A nanobody against the charged face of a DUF6894 protein

A surface that mixes charged and greasy groups poses a difficult problem: a partner must cover the hydrocarbon while compensating polar groups for the water they lose. The target here, a DUF6894 family protein from Mesorhizobium, presented such a surface. A helix rich in acidic residues, with arginines and isoleucines among them, lay beside strand leucines and polar loops.

The target sequence was: MAHGTTSSPPNLGLESLTDSRNNMPRYFLDLYNGDGLTVDREGQVFDTRERLRREAIRILPDIVRDEILEGDRTAITVKVRDENGRQVFEASLVVSSGWCD

The starting binder, a nanobody of 121 residues, was: QVQLVESGGGLVQAGGSLRLSCAASGFTFPITAMAWYRQAPGKEREWVAAIHSHNGYTRYADSVKGRFTISRDNAKNTVYLQMNSLKPEDTAVYYCNVRGRGDDGSYLDYWGQGTQVTVSA

In silico complex, binder last:
Amino acid sequence: MAHGTTSSPPNLGLESLTDSRNNMPRYFLDLYNGDGLTVDREGQVFDTRERLRREAIRILPDIVRDEILEGDRTAITVKVRDENGRQVFEASLVVSSGWCD
Amino acid sequence: QVQLVESGGGLVQAGGSLRLSCAASGFTFPITAMAWYRQAPGKEREWVAAIHSHNGYTRYADSVKGRFTISRDNAKNTVYLQMNSLKPEDTAVYYCNVRGRGDDGSYLDYWGQGTQVTVSA
């Protein structure tokens, strides 16, 4: 069965990312914080937009897990690039805390 | 069964260096991060550094930035902590931590038994 090349655009949330040969393209999840950009050189493959979105968001709390306990403000952004260098997704996590006097 | 073996602790003079190692084995899940924590006598355990499987992205506690470097050898599933310019305040038991994600999405944490680092004045 052909994917993405023989049909109308699929449902956006469940859109297949595989090509007509059922190959899963590689996406790069770059991280940005106040100190700069960390480029994803290895990348990761995904078969649907929903899986790509879920993984890109999921890594944010994993990365800041300890940092949010050490200070009053933490912010991190993931920007997802395809193999052509085009940004296809972005998500941010911001945690701010303070005593209320 | 997950096993974490720390090594490289010891006694060193202030200004000196040590390199800690932690070899991880027996896990059946993808490792998402490896980290070091430390606990000084009478204090709560505190985070020191982490290296994430996502691009080897590293984070450091402010107290060790510029002096400590975390690194990983993926072929050996081993994490290292290079500790330079050591201070008496760095005296603690250092614990290796390995993090993963279960098939059901749960967070998994495994801890080593610790290795003693003592920095004399």

Residues are numbered sequentially along each chain, not by an antibody convention. All structures and outcomes described here were predicted by computer, and none was tested experimentally.

At the outset, the binder's CDR2 loop covered the target's hydrophobic patch of L29, L31, I59 and I63 and reached its D40 and E67. CDR3 met the charged helix at the target's R58, D62, R65 and D66, while the binder's framework residues Y37 and W47 also lay against D66. Every change was made in the binder, and each variant was compared with the reference, the best design up to that point.

The change Y107→M, in CDR3, was predicted to be neutral. The tyrosine had only grazed the target's P61 and D62, and the flexible methionine grazed D62 and R65. One marginal contact apparently served as well as another, and the reference stood.

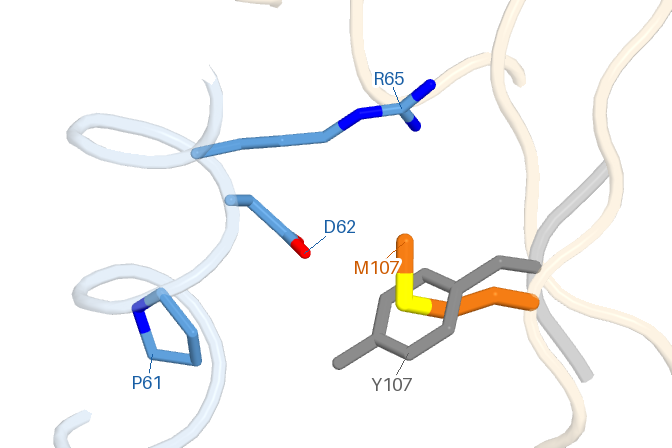
Y107→M near target P61, D62 and R65, with the old side chain in gray, the new one in orange and target residues in blue, as in all the close-ups. Dashes in these pictures mark polar contacts in a single prediction; the text counts only contacts that most of the models share.

Together, N55→D in CDR2 and R99→E in CDR3 were predicted to be severely deleterious. No reliable bound arrangement emerged, and the pair was dropped. The binder's N55 had hydrogen-bonded to the target's D40 and R41 backbone, and its R99 had formed a salt bridge with target D66. Each change would set a carboxylate against a carboxylate, so repulsion was a likely cause, though neither could be blamed individually.

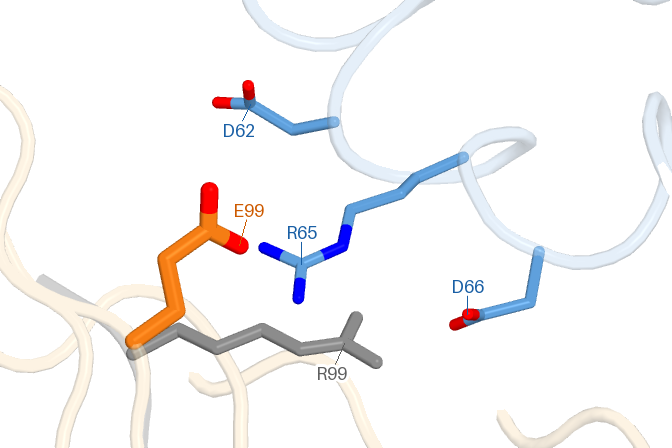
R99→E beside target D62, R65 and D66, with the variant overlaid on the earlier design's pose.

Y57→H, in CDR2, was predicted to be harmless but brought no gain. The tyrosine had rested on the target's L31, T38 and I63 and hydrogen-bonded to N33. Histidine kept most of this, exchanging packing against T38 for a hydrogen bond to it. The trade seemed even, and tyrosine stayed.

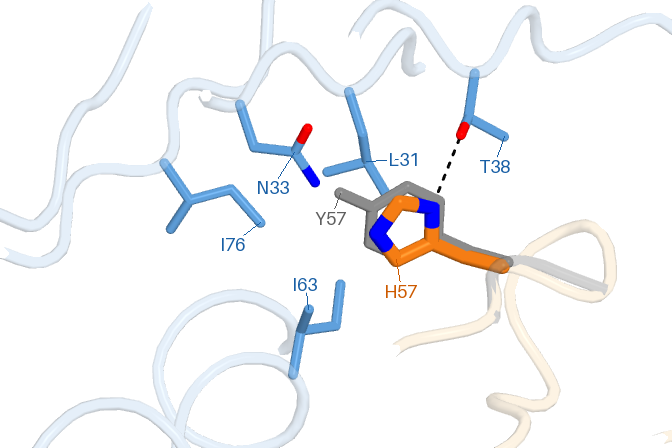
Y57→H among target L31, N33, T38 and I63.

Lengthening a CDR3 acid by D109→E was expected neither to help nor to hurt. Glutamate formed the same salt bridge with the target's R65 as aspartate had, suggesting that this long, flexible partner could accommodate either reach. The reference kept aspartate.

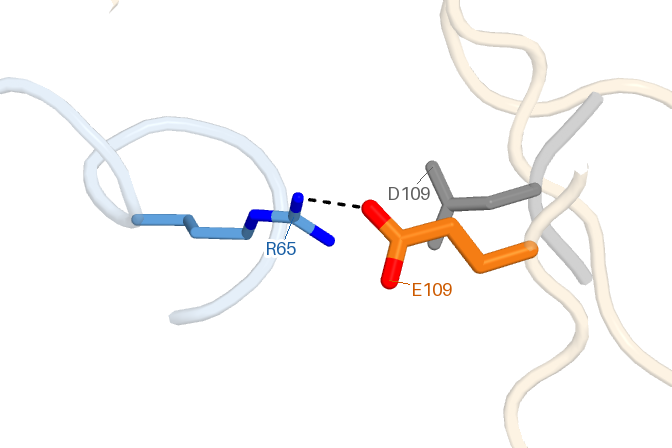
D109→E opposite target R65.

Y107→T was predicted to be beneficial, and the variant became the reference. Where the ring had brushed the target's P61 and D62, the small threonine merely brushed R65. Such faint contacts did not explain the gain, although a β-branched residue might have favored a suitable shape of CDR3.

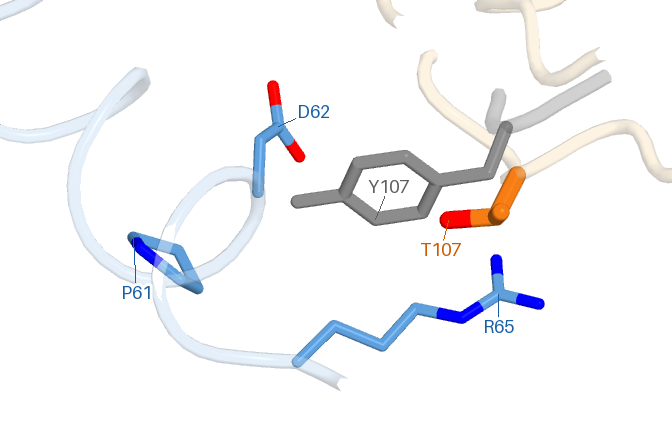
Y107→T near target P61, D62 and R65.

The combination of R59→L in CDR2 and T107→W was expected to hurt, and was set aside. In the reference, the binder's R59 formed salt bridges with the target's D35 and E67. Leucine gave these up and settled against target I63, while tryptophan lay more fully against target R65 than threonine had. The added packing plausibly failed to repay the lost charge pairing, but the two effects were not separated.

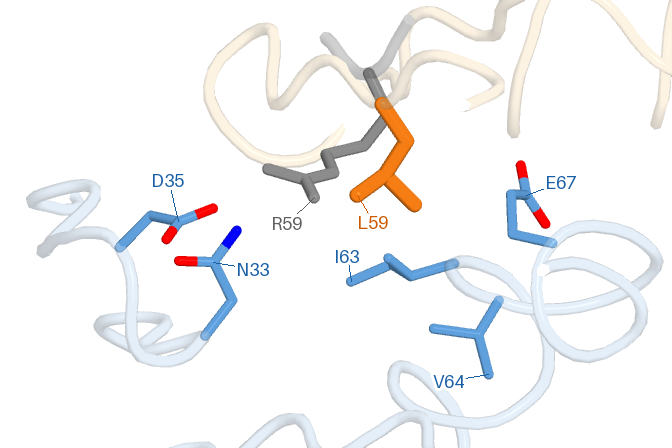
R59→L among target D35, I63 and E67.

For H52→M, in CDR2, the prediction was harmful, so histidine remained. It had touched only the target's I63, whereas methionine also reached L31 and I59. Although new hydrogen bonds appeared elsewhere, the binder's H54 lost its hold on target L31 and the L29 backbone, and its R59 parted from target D35. Reaching further into the hydrophobic patch seemed to have disturbed neighbors already well placed there.

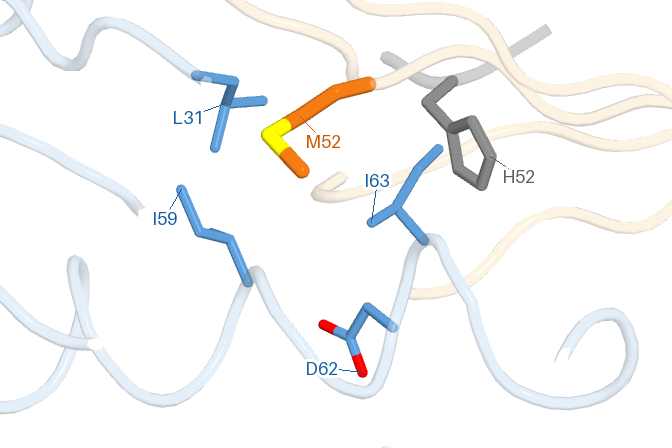
H52→M beside target L31, I59, D62 and I63.

D109→Y was predicted to be deleterious and was not kept. Tyrosine lay against the target's R65 and hydrogen-bonded to it, but the salt bridge was gone, and the binder's R99 no longer leaned on that arginine. Given the tolerance for glutamate, the result suggested that negative charge mattered here, perhaps because it offset the closeness of the two arginines.

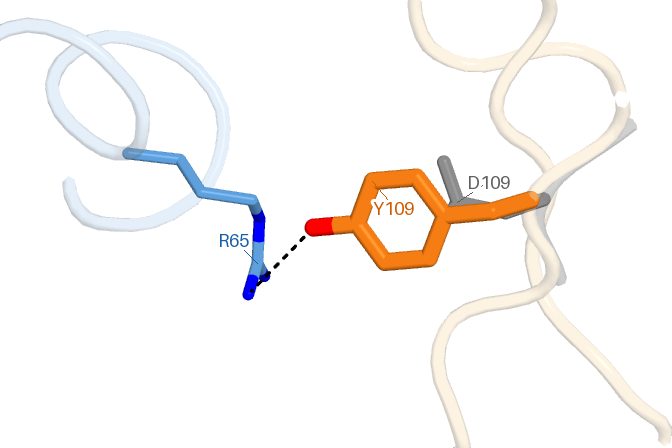
D109→Y opposite target R65.

The change Y57→L was expected to help, and it entered the reference. Leucine kept contact with the target's T38 and I63 but gave up L31 and the hydrogen bond to N33. Nearby, the binder's H54 gained packing against target D40, and its N55 hydrogen-bonded to the R41 backbone, as it had in the starting model. A compact aliphatic side chain may have let CDR2 seat better than either ring had allowed.

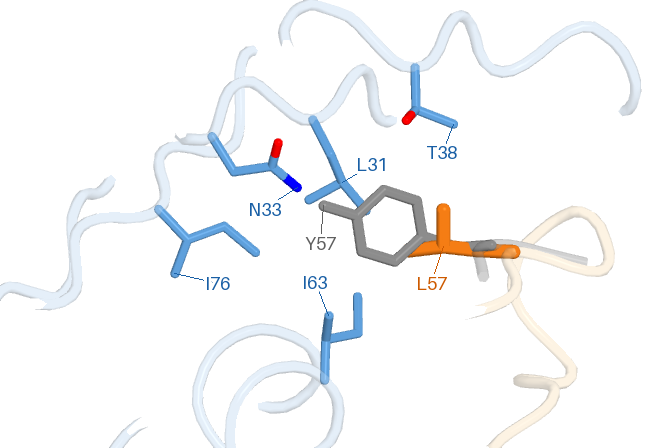
Y57→L among target L31, N33, T38 and I63.

Pairing L57→M with R101→N in CDR3 was predicted to be very harmful, and the reference was unchanged. The binder's R101 had bridged to the target's D62 and lain along R58, which the short, neutral asparagine scarcely reached. Methionine added contact with target L31. Meanwhile the binder's H54 left L31 and the L29 backbone for hydrogen bonds with target D40 and Q44, and its N55 released the R41 backbone. The lost salt bridge, the rearranged CDR2 or both could have been responsible.

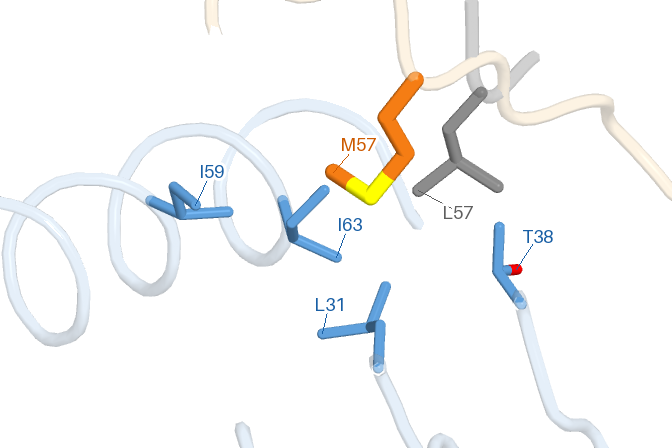
L57→M among target L31, T38, I59 and I63.

H54→Q with R59→K, both in CDR2, was expected to hurt badly. The variant could not be placed on the target with confidence and was discarded. The binder's H54 had nestled among the target's L29, L31, D40 and I59 while hydrogen-bonding to the L29 backbone. Glutamine can form hydrogen bonds but lacks the ring, and lysine keeps the charge but lacks the broad guanidinium group that had paired with target D35 and E67. Which loss mattered more was unresolved.

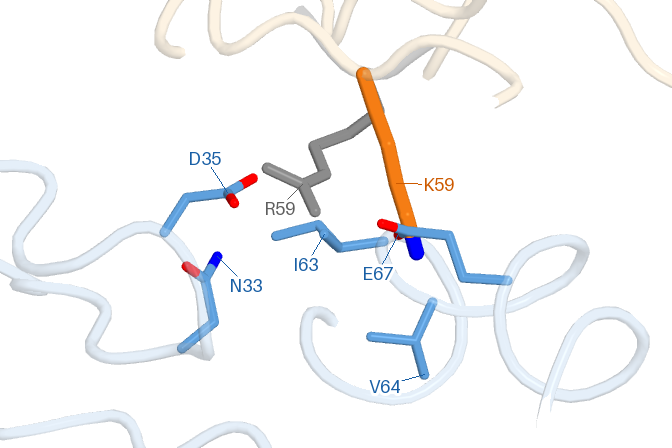
R59→K near target D35, I63 and E67, with the variant overlaid on the earlier design's pose.

The substitution R99→K was predicted to be deleterious, and arginine was retained. Lysine preserved the salt bridge with the target's D66 and the packing against R65, and even avoided the close approach of like charges. The binder's T107 moved against R65, but its Y37 lost packing on D66. Charge alone thus seemed insufficient, and arginine's flat end may have organized this region better.

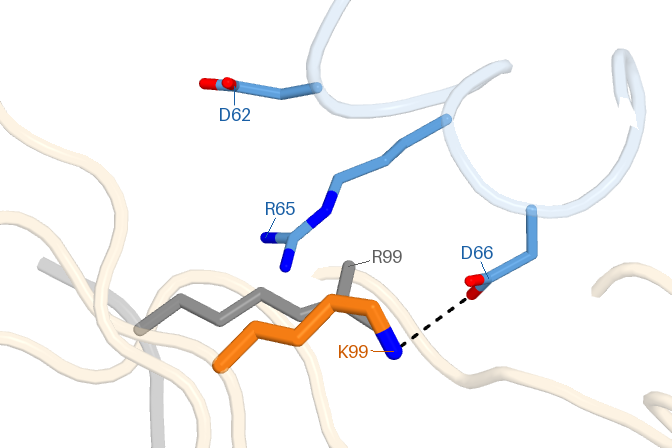
R99→K beside target D62, R65 and D66.

A variant carrying N55→G and the CDR3 change N97→Y was predicted to be strongly deleterious. It yielded no dependable model of the complex and was abandoned. Glycine removed the binder's amide that had engaged the target's D40 and R41 backbone, while tyrosine added bulk where N97 had only skirted target R65. Either lost hydrogen bonds or crowding might have accounted for the result.

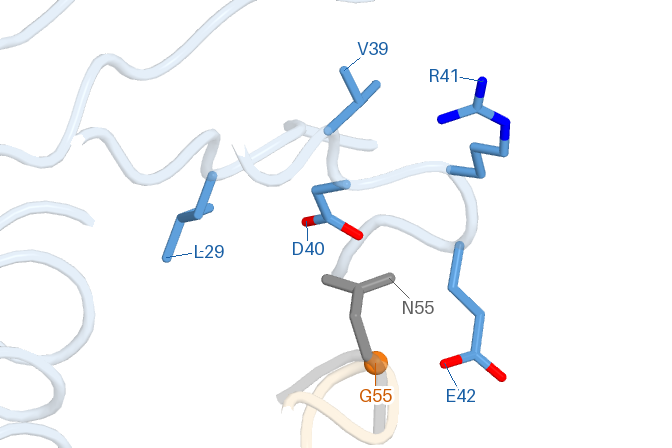
N55→G near target D40, R41 and E42, with the variant overlaid on the earlier design's pose.

On its own, N55→K was expected to hurt, and asparagine stayed. Lysine formed a salt bridge with the target's D40 and hydrogen-bonded to the backbone of G43 instead of R41. The binder's framework K65 also gained a bridge to target D35. However, its H54 lost contact with D40 and the L29 backbone, and its Y37 lost packing on D66. The longer side chain apparently bought charge pairing at the expense of fit.

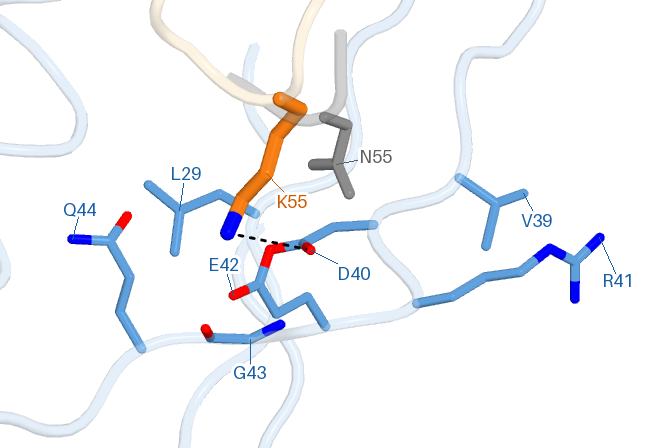
N55→K beside target D40, R41 and G43.

The prediction for H52→Y was neutral, leaving the reference as it was. Tyrosine kept histidine's contact with the target's I63 and extended along the helix to lie on D62 and hydrogen-bond to D66. The binder's T32 and R99 gained hydrogen bonds to target D62, and its K65 paired with target D35. Against this, its Y37 and R59 lost packing on the helix and its N55 released the target's R41 backbone. Gains and losses appeared to cancel.

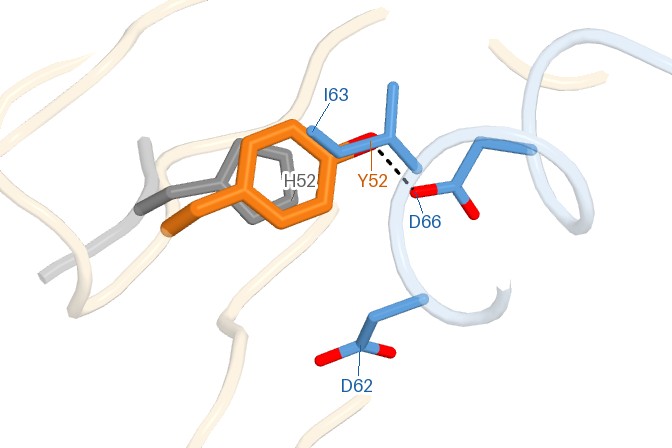
H52→Y against target D62, I63 and D66.

H52→Y combined with G56→D, also in CDR2, was predicted to be helpful, and the pair was adopted. Tyrosine again met the target's D62, I63 and D66, with much the same shifts around it. Since it had been neutral alone, the gain pointed to the binder's D56, at least in the presence of Y52. Yet neither glycine nor aspartate touched the target consistently, so contacts offered no explanation. Aspartate might have steadied the turn of the loop.

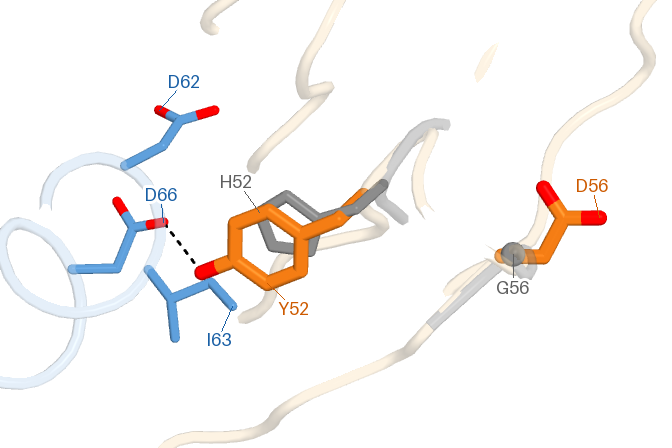
H52→Y with G56→D, shown near target D62, I63 and D66.

This variant was the best overall, carrying H52→Y, G56→D, Y57→L and Y107→T. It was predicted to be a large improvement on the start, although its modelled interface was only moderately confident.

Its sequence was: QVQLVESGGGLVQAGGSLRLSCAASGFTFPITAMAWYRQAPGKEREWVAAIYSHNDLTRYADSVKGRFTISRDNAKNTVYLQMNSLKPEDTAVYYCNVRGRGDDGSTLDYWGQGTQVTVSA

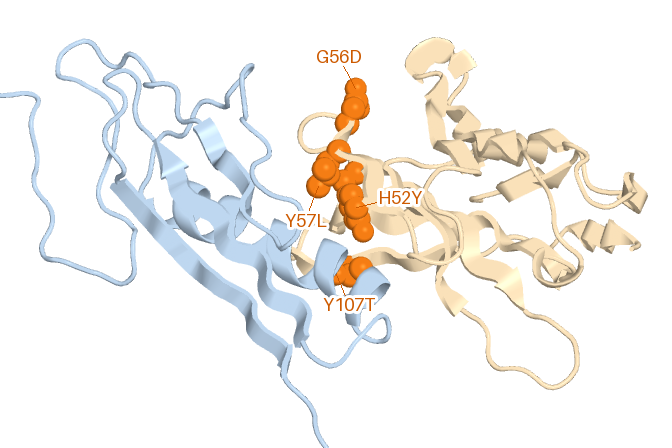
The final complex, with the target in pale blue, the binder in pale orange and the side chains that differ from the start as orange spheres.

Along the target's helix, the predictions favored matched charges. The binder's R99, which paired with target D62 and D66 in the final model, was preferred to lysine. An acid of either length at binder position 109 suited target R65. The binder's R59 bridged to target D35 and E67, and its R101 ended up paired with target E55, though these arginines were only ever replaced alongside other changes. The framework residues Y37 and W47, never varied, supported the interface around target D66.

At the hydrophobic patch and neighboring loop, the predictions favored a well-seated CDR2: H54 against the target's L29 and L31, the short amide of N55 at target D40, a compact leucine at binder position 57, and Y52 accompanied by D56. A small threonine was preferred at the peripheral binder position 107. They argued against giving up salt bridges for packing, probably against facing the target's acids with more acids, and against long side chains that gained contacts of their own while loosening the hold of the binder's H54.